Mutations in a minibinder against deoxycytidine triphosphate deaminase

Target, deoxycytidine triphosphate deaminase: MLGYDEFTKLNARYRVIHPFNPELMDGDGYVLTVRDDVEIRYLEHRNLVSHEIVFVPPDHVAHLTAKSRFGRLGISFLNAAKVHSGFVGRLALEVVNLNNDRDSVTIRKGEPFMHFELMRREGAPRPYQGRYMFQFMDDAEVEMYLELIGRELGGSMDVDILRELAEGRVRAVEEI

Starting minibinder: LTPLQKESFKDTREAWAKKNGVPPYGEEWIDDFMAWFEKRADFSPAELAELRELAREQARAAQ

Backbone model:
Amino acid sequence: MLGYDEFTKLNARYRVIHPFNPELMDGDGYVLTVRDDVEIRYLEHRNLVSHEIVFVPPDHVAHLTAKSRFGRLGISFLNAAKVHSGFVGRLALEVVNLNNDRDSVTIRKGEPFMHFELMRREGAPRPYQGRYMFQFMDDAEVEMYLELIGRELGGSMDVDILRELAEGRVRAVEEI
Amino acid sequence: LTPLQKESFKDTREAWAKKNGVPPYGEEWIDDFMAWFEKRADFSPAELAELRELAREQARAAQ
């Protein structure tokens, strides 16, 4: 895992977290926050969207660890904990409310919910080019990341392909 | 340098200043910050010179 100095070094060059709040650095990673208020009824399946855009550079992978507080509220996370090399976008985390008392659970905008950790990977990069590339990003955000990627990683990530993916990107949770 | 890299530089400077208990845009801290930063960044000497000038501009604008 990349510690504080190595994480911030990578963020300086590749904007791994955007927006970046230094107070949300915690141990060997960054604490992601919830973008929207969400009420989750008993047995309801919901997608939680991160406030932050993440970019996992081609030579890295990321792991996600849920805050234990949500498990104690009866919230189960359904996603795999891995974020692919080369992924750019806000994270959509699938959850279900398994509260034993069948209570609704409300998660507030701005609440910490995931810990995002980076690891260096071995071998030739095979950057993500899937359906969820650039998800939940607006046009200005996409253009900023395409500019960064084109300048810094144009040999590893094909900007023409990425622009096509951005045109068809998922913009709302209702589309997943 | 891209807008996102400049924004990361600004955030990193602010974090460094907070950790060291100093004002983030003081001109007197630029050399200390840049010495710390260049050991932790993979920028070329030309890019580091551009970032150092950005730090001076930010310090002047904050006065």

All structures and outcomes described here come from computation, and none has been measured in an experiment.

1. P3Q/E7L in the binder produces tighter predicted binding than the reference (the best design so far, here the starting one). In the binder's first helix, P3 only grazes target E147, whereas Q3 packs against target M144 and makes a backbone hydrogen bond to E147. Unlike proline, glutamine has a backbone NH to donate, which may explain the new bond. L7 trades the packing of E7 on target R15 for slight contact with target R15 and H18. Neither mutation is tested alone, and both are carried forward.

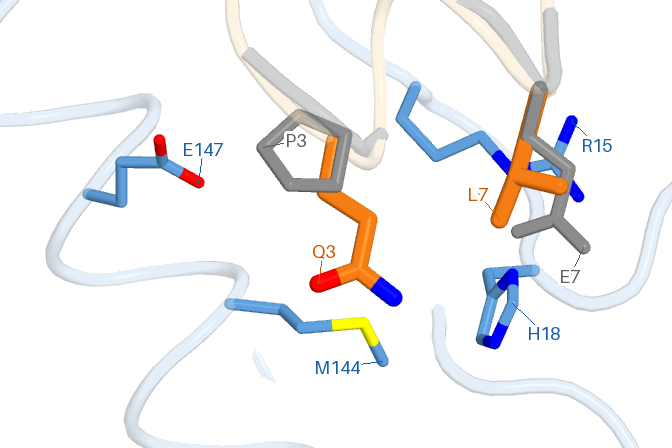
P3Q/E7L near target R15, H18, M144 and E147, with old side chains in gray, new ones in orange and target residues in blue. Throughout, dashed lines are the polar contacts of just the one model drawn; the description keeps to bonds found in a majority of the models.

2. Given W29N/R40I, the candidate is expected to surpass the reference in binding the target. Both positions lie in the binder's second helix, and position 29 makes no lasting target contact as either residue. R40 packs on target D5 and forms a salt bridge with it, while I40 gives up the bridge and packs on both D5 and target T8. Nonpolar packing may be worth more here than the charge pair, although an indirect effect of W29N cannot be excluded. This candidate becomes the reference.

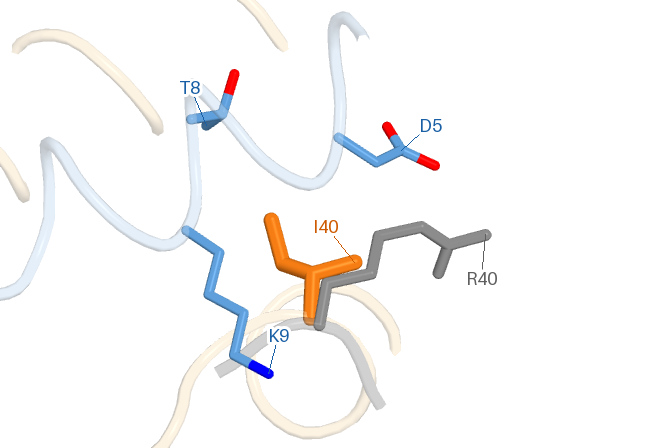
R40I with target D5, T8 and K9.

3. In mutant L7T/T12A, predicted target binding is diminished. T7, like L7, only brushes target R15 and H18, and A12 loses the faint contact that binder T12 has with target T8. Packing also disappears elsewhere: binder D11 on target F20, binder F37 on target A12, and binder I40 on target D5. The smaller side chains in the first helix may let the binder sit slightly differently. The reference is unchanged.

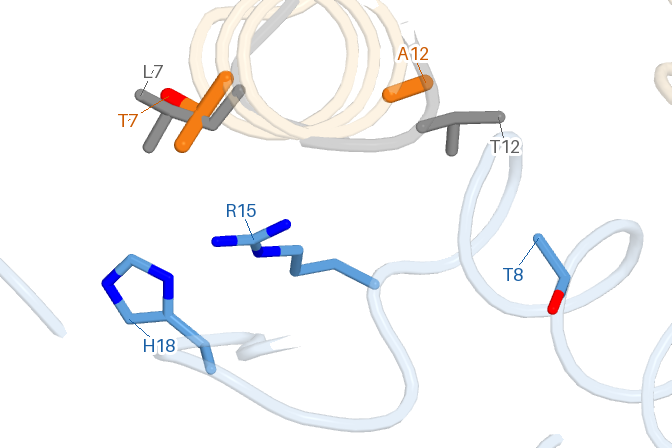
L7T/T12A with target T8, R15 and H18.

4. In the I40H/A41F candidate, the modelled association with the target is stronger than in the reference. H40 gives up the packing of I40 on target D5 and T8 and only skims target K9. In the adjoining loop, where A41 hardly reaches K9, F41 packs on both K9 and target A12. Binder Q5 stops packing on target R13, and binder F37 on target A12. An aromatic ring suits the lysine's aliphatic stem and the alanine's methyl group, and plausibly outweighs these losses, though its effect is not isolated. Both mutations enter the reference.

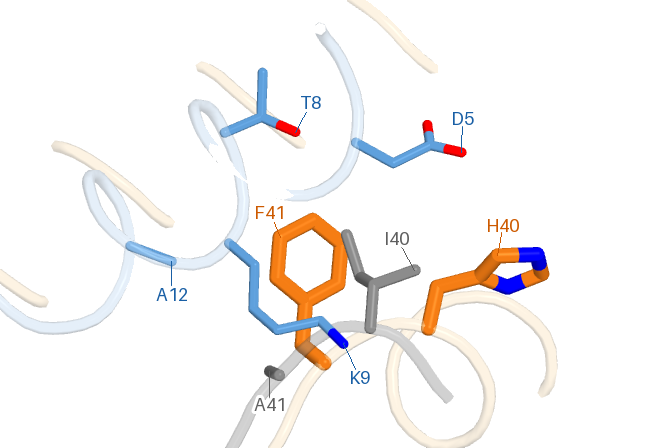
I40H/A41F with target D5, T8, K9 and A12.

5. The predicted binding outcome for Q3E/F43H, relative to the reference, is a large loss. The candidate has no reliably placed complex, so its contacts are unknown. In the reference, Q3 lies against target M144 and E147, and the loop residue F43 packs on target A12 and R13. A glutamate could be repelled by E147, and histidine offers a smaller, more polar ring than phenylalanine. Either could be responsible, and neither is kept.

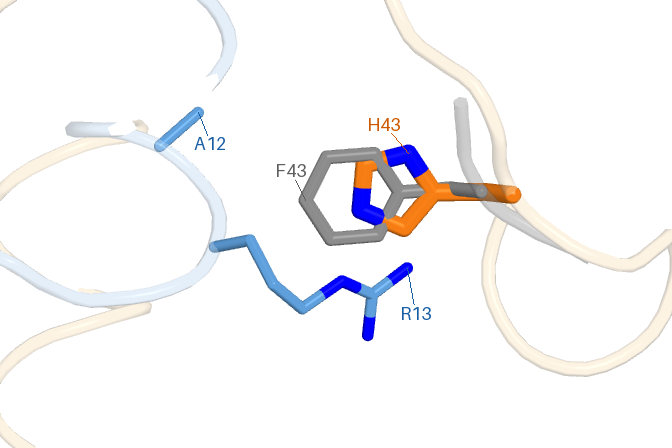
F43H, laid onto the reference pose, with target A12 and R13.

6. For the Q5I/F43Y candidate, the computed verdict is strongly detrimental, and the binder's position on the target becomes uncertain. Reference Q5, in the first helix, hydrogen bonds to the backbone of target R13 and to target E152, and packs on target L148 and E152. An isoleucine side chain can make neither hydrogen bond. Tyrosine keeps the ring of F43 but adds a hydroxyl that may fit poorly by target A12 and R13. The reference stands.

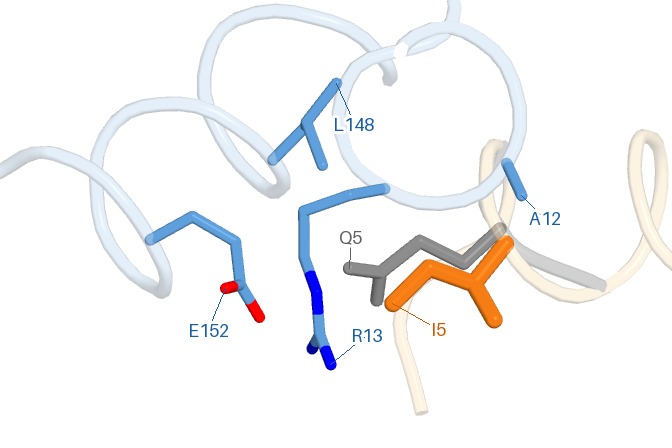
Q5I, superimposed on the reference pose, with target A12, R13, L148 and E152.

7. L1T/F43A in the binder produces far looser predicted binding than the reference, with no dependable binding mode. L1, at the binder's N terminus, has only marginal contact with target R151, whereas F43A removes the whole ring that rests on target A12 and R13. The missing ring is therefore the likelier cause, although the pair does not prove it. Both mutations are dropped.

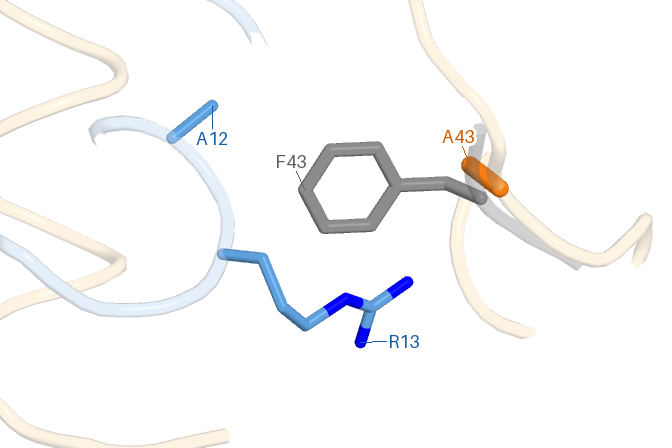
F43A, placed in the reference pose, with target A12 and R13.

8. Given D11E/F43Q, the candidate is expected to fall far short of the reference in binding the target. Its placement is unresolved. Reference D11, in the first helix, forms a salt bridge with target R15, and glutamate keeps the charge but extends it by a methylene. Glutamine replaces the aromatic face of F43 with a flexible polar chain. Histidine, tyrosine, alanine and glutamine at position 43 all accompany large losses, which suggests that phenylalanine matters, though each comes with a second mutation. The reference is retained.

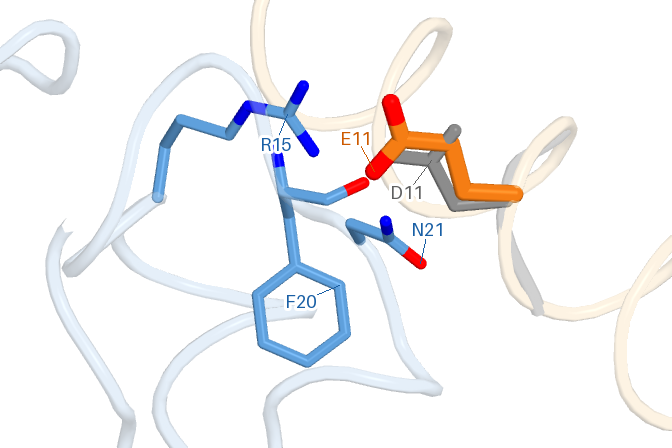
D11E, laid onto the reference pose, with target R15, F20 and N21.

9. In mutant S8L/R13Y, predicted target binding is greatly diminished, and no trustworthy complex emerges. Both mutations fall in the first helix. In the reference, binder S8 packs on target A12 and hydrogen bonds to target R15 and the backbone of target N11, while binder R13 has no persistent target contact. Leucine lacks the hydroxyl and is considerably bulkier, so it probably disrupts a close polar fit. Neither mutation is carried forward.

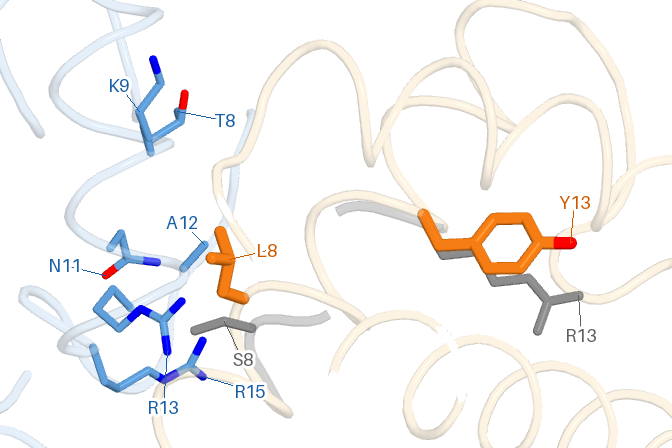
S8L/R13Y, superimposed on the reference pose, with target T8, K9, N11, A12, R13 and R15.

10. In the L1Q/L7M candidate, the modelled association with the target is much weaker than in the reference, and the binder cannot be positioned with confidence. Both leucines are peripheral in the reference, L1 grazing target R151 and L7 grazing target R15 and H18. These contacts do not explain a loss of this size. The reference keeps both leucines.

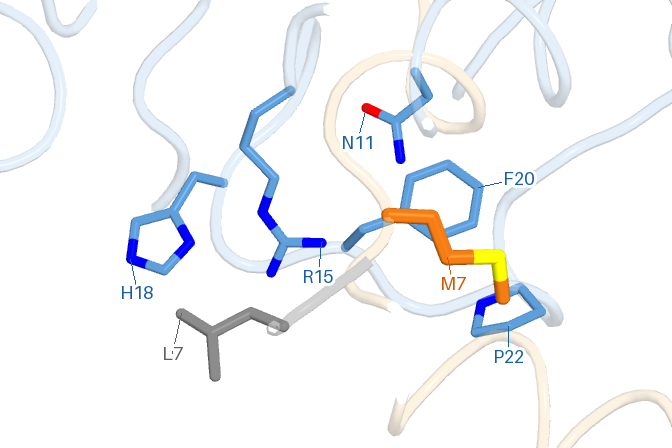
L7M, placed in the reference pose, with target N11, R15, H18, F20 and P22.

11. The predicted binding outcome for L1W/Q3Y, relative to the reference, is essentially no change. W1 lightly touches target E152 as well as R151, without packing firmly on either. Y3 reproduces the packing of Q3 on target M144 and its backbone hydrogen bond to target E147, consistent with a bond that needs no glutamine side chain. Binder E47 is no longer close to the like charge of target E152, but no net benefit appears. The reference remains in place.

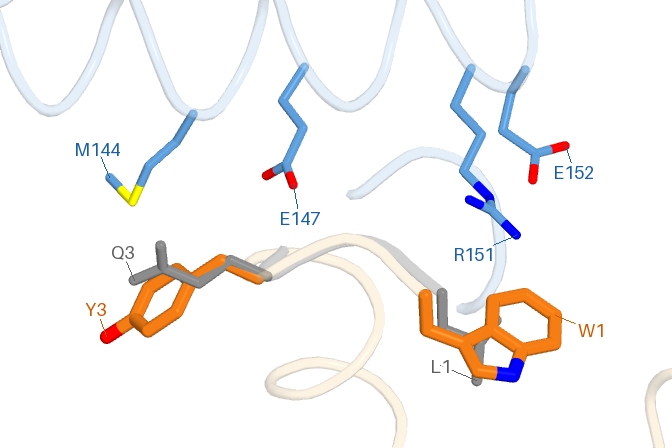
L1W/Q3Y with target M144, E147, R151 and E152.

12. For the K18R/E47K candidate, the computed verdict is strongly detrimental. R18, in the first helix, preserves the salt bridge that K18 makes with target E23. In the third helix, E47 forms a salt bridge with target R13 while lying near target E152, but K47 makes no stable target contact. The charge reversal is thus the more probable cause, and pairing with R13 appears to matter more than avoiding the like charge of E152. Neither mutation is adopted.

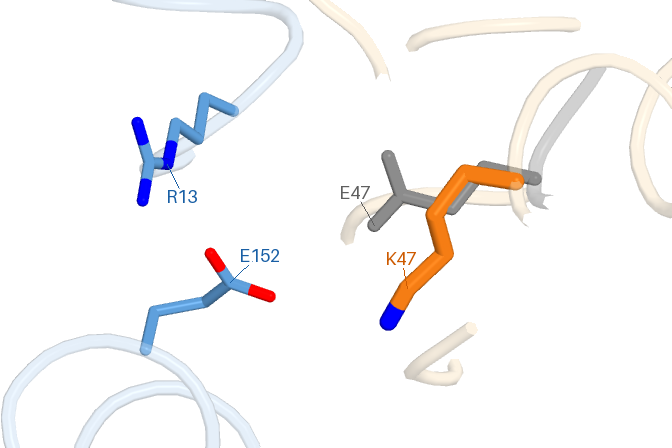
E47K with target R13 and E152.

13. L4M/Q5H in the binder produces far looser predicted binding than the reference, leaving no credible pose to inspect. Reference L4, in the first helix, nestles among target R15, H18, M144, Y145 and L148, and the more flexible, unbranched methionine may fill that space less well. Histidine may be unable to match the hydrogen bonds of Q5 to the target R13 backbone and E152, in keeping with the loss seen for Q5I/F43Y. The reference is unchanged.

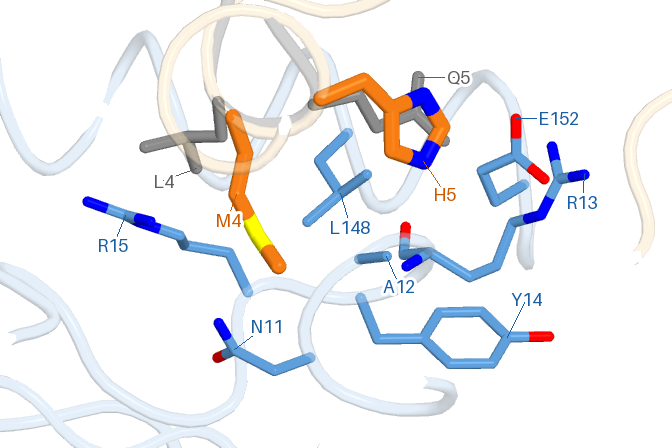
L4M/Q5H, laid onto the reference pose, with target N11, A12, R13, Y14, R15, L148 and E152.

14. Given T2R/H40Y, the candidate is expected to bind the target far less well than the reference. Its docking arrangement is uncertain. Reference T2, just before the first helix, packs on target E147, L148 and R151, where a long, positively charged arginine could crowd the site or be repelled by R151. H40 only skims target K9, so its contacts say little about the tyrosine. Both mutations are set aside.

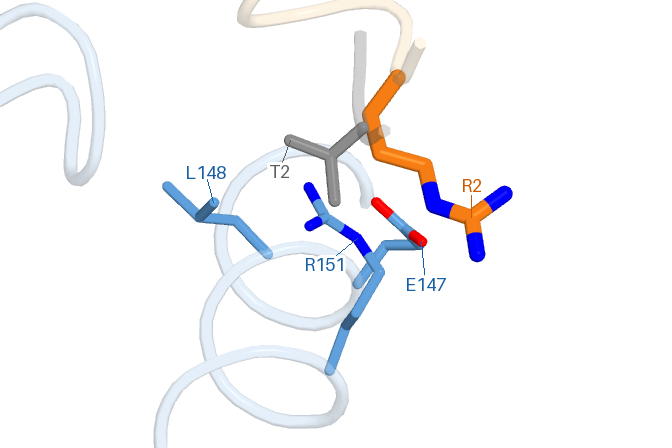
T2R with target E147, L148 and R151.

15. In mutant L4Y/L7M, predicted target binding is sharply diminished, with no well-defined complex. Tyrosine may be too large and polar for the space that L4 occupies between target R15, H18, M144, Y145 and L148. Together with L4M/Q5H, this suggests a close fit for leucine. However, L7M also accompanies the large loss in candidate 10 and could account for this one. The reference stands.

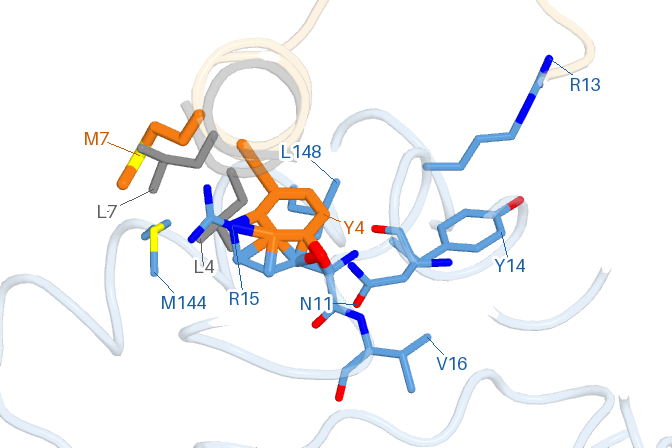
L4Y/L7M with target N11, R13, Y14, R15, V16, M144 and L148.

16. In the Q3N/H40P candidate, the modelled association with the target is much weaker than in the reference. The shorter N3 makes only glancing contact with target M144 and E147, losing both the packing and the backbone hydrogen bond of Q3. P40 brushes target K9 much as H40 does, but proline could distort the end of the second helix next to binder F41. Either mutation may contribute, and neither is kept.

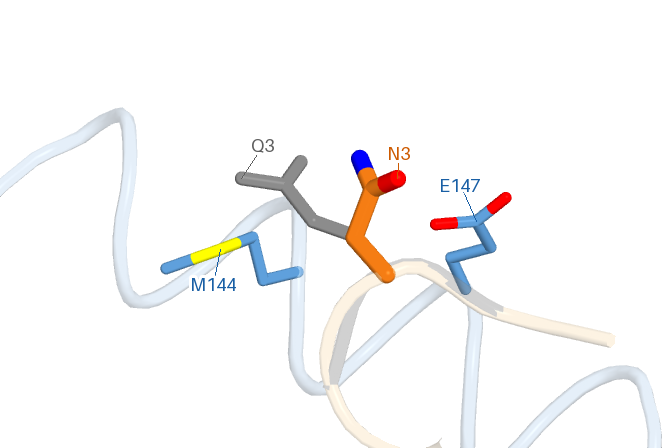
Q3N with target M144 and E147.

The best design overall is candidate 4, which differs from the start by P3Q/E7L/W29N/R40H/A41F. It has a confidently modelled interface and is predicted to bind far better than the starting design.

Final minibinder: LTQLQKLSFKDTREAWAKKNGVPPYGEENIDDFMAWFEKHFDFSPAELAELRELAREQARAAQ

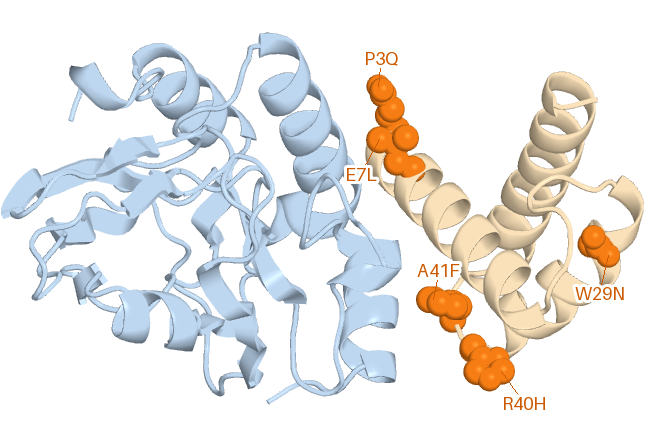
The final complex, with the target in pale blue, the binder in pale orange and side chains that differ from the start as orange spheres.

Because mutations come in pairs, preferences at single positions remain inferences. At the binder's N-terminal end, the predictions favor a compact T2 against target E147, L148 and R151, and a residue at position 3 that reaches target M144 and bonds through the backbone to E147, as glutamine and tyrosine do. They favor leucine at position 4, among target R15, H18, M144, Y145 and L148. Polar side chains follow, with Q5 hydrogen bonding to the target R13 backbone and E152, and the small S8 to the target N11 backbone and R15. Farther along the helix, acidic D11 pairs with target R15, the small A15 rests on target P22, and basic K18 pairs with target E23.

In the loop after the second helix, the predictions favor phenylalanines at positions 41 and 43, covering target K9, A12 and R13. Between them, D42 forms a salt bridge with K9 and a backbone hydrogen bond to R13, and in the third helix acidic E47 also pairs with R13. The salt bridge from position 40 to target D5 appears dispensable. The predictions argue against replacing L4, Q5 or F43, adding bulk at positions 2 or 8, reversing the charge at position 47, or introducing proline at position 40. They also disfavor methionine at position 7, a reminder that a lightly contacting residue is not necessarily free to change.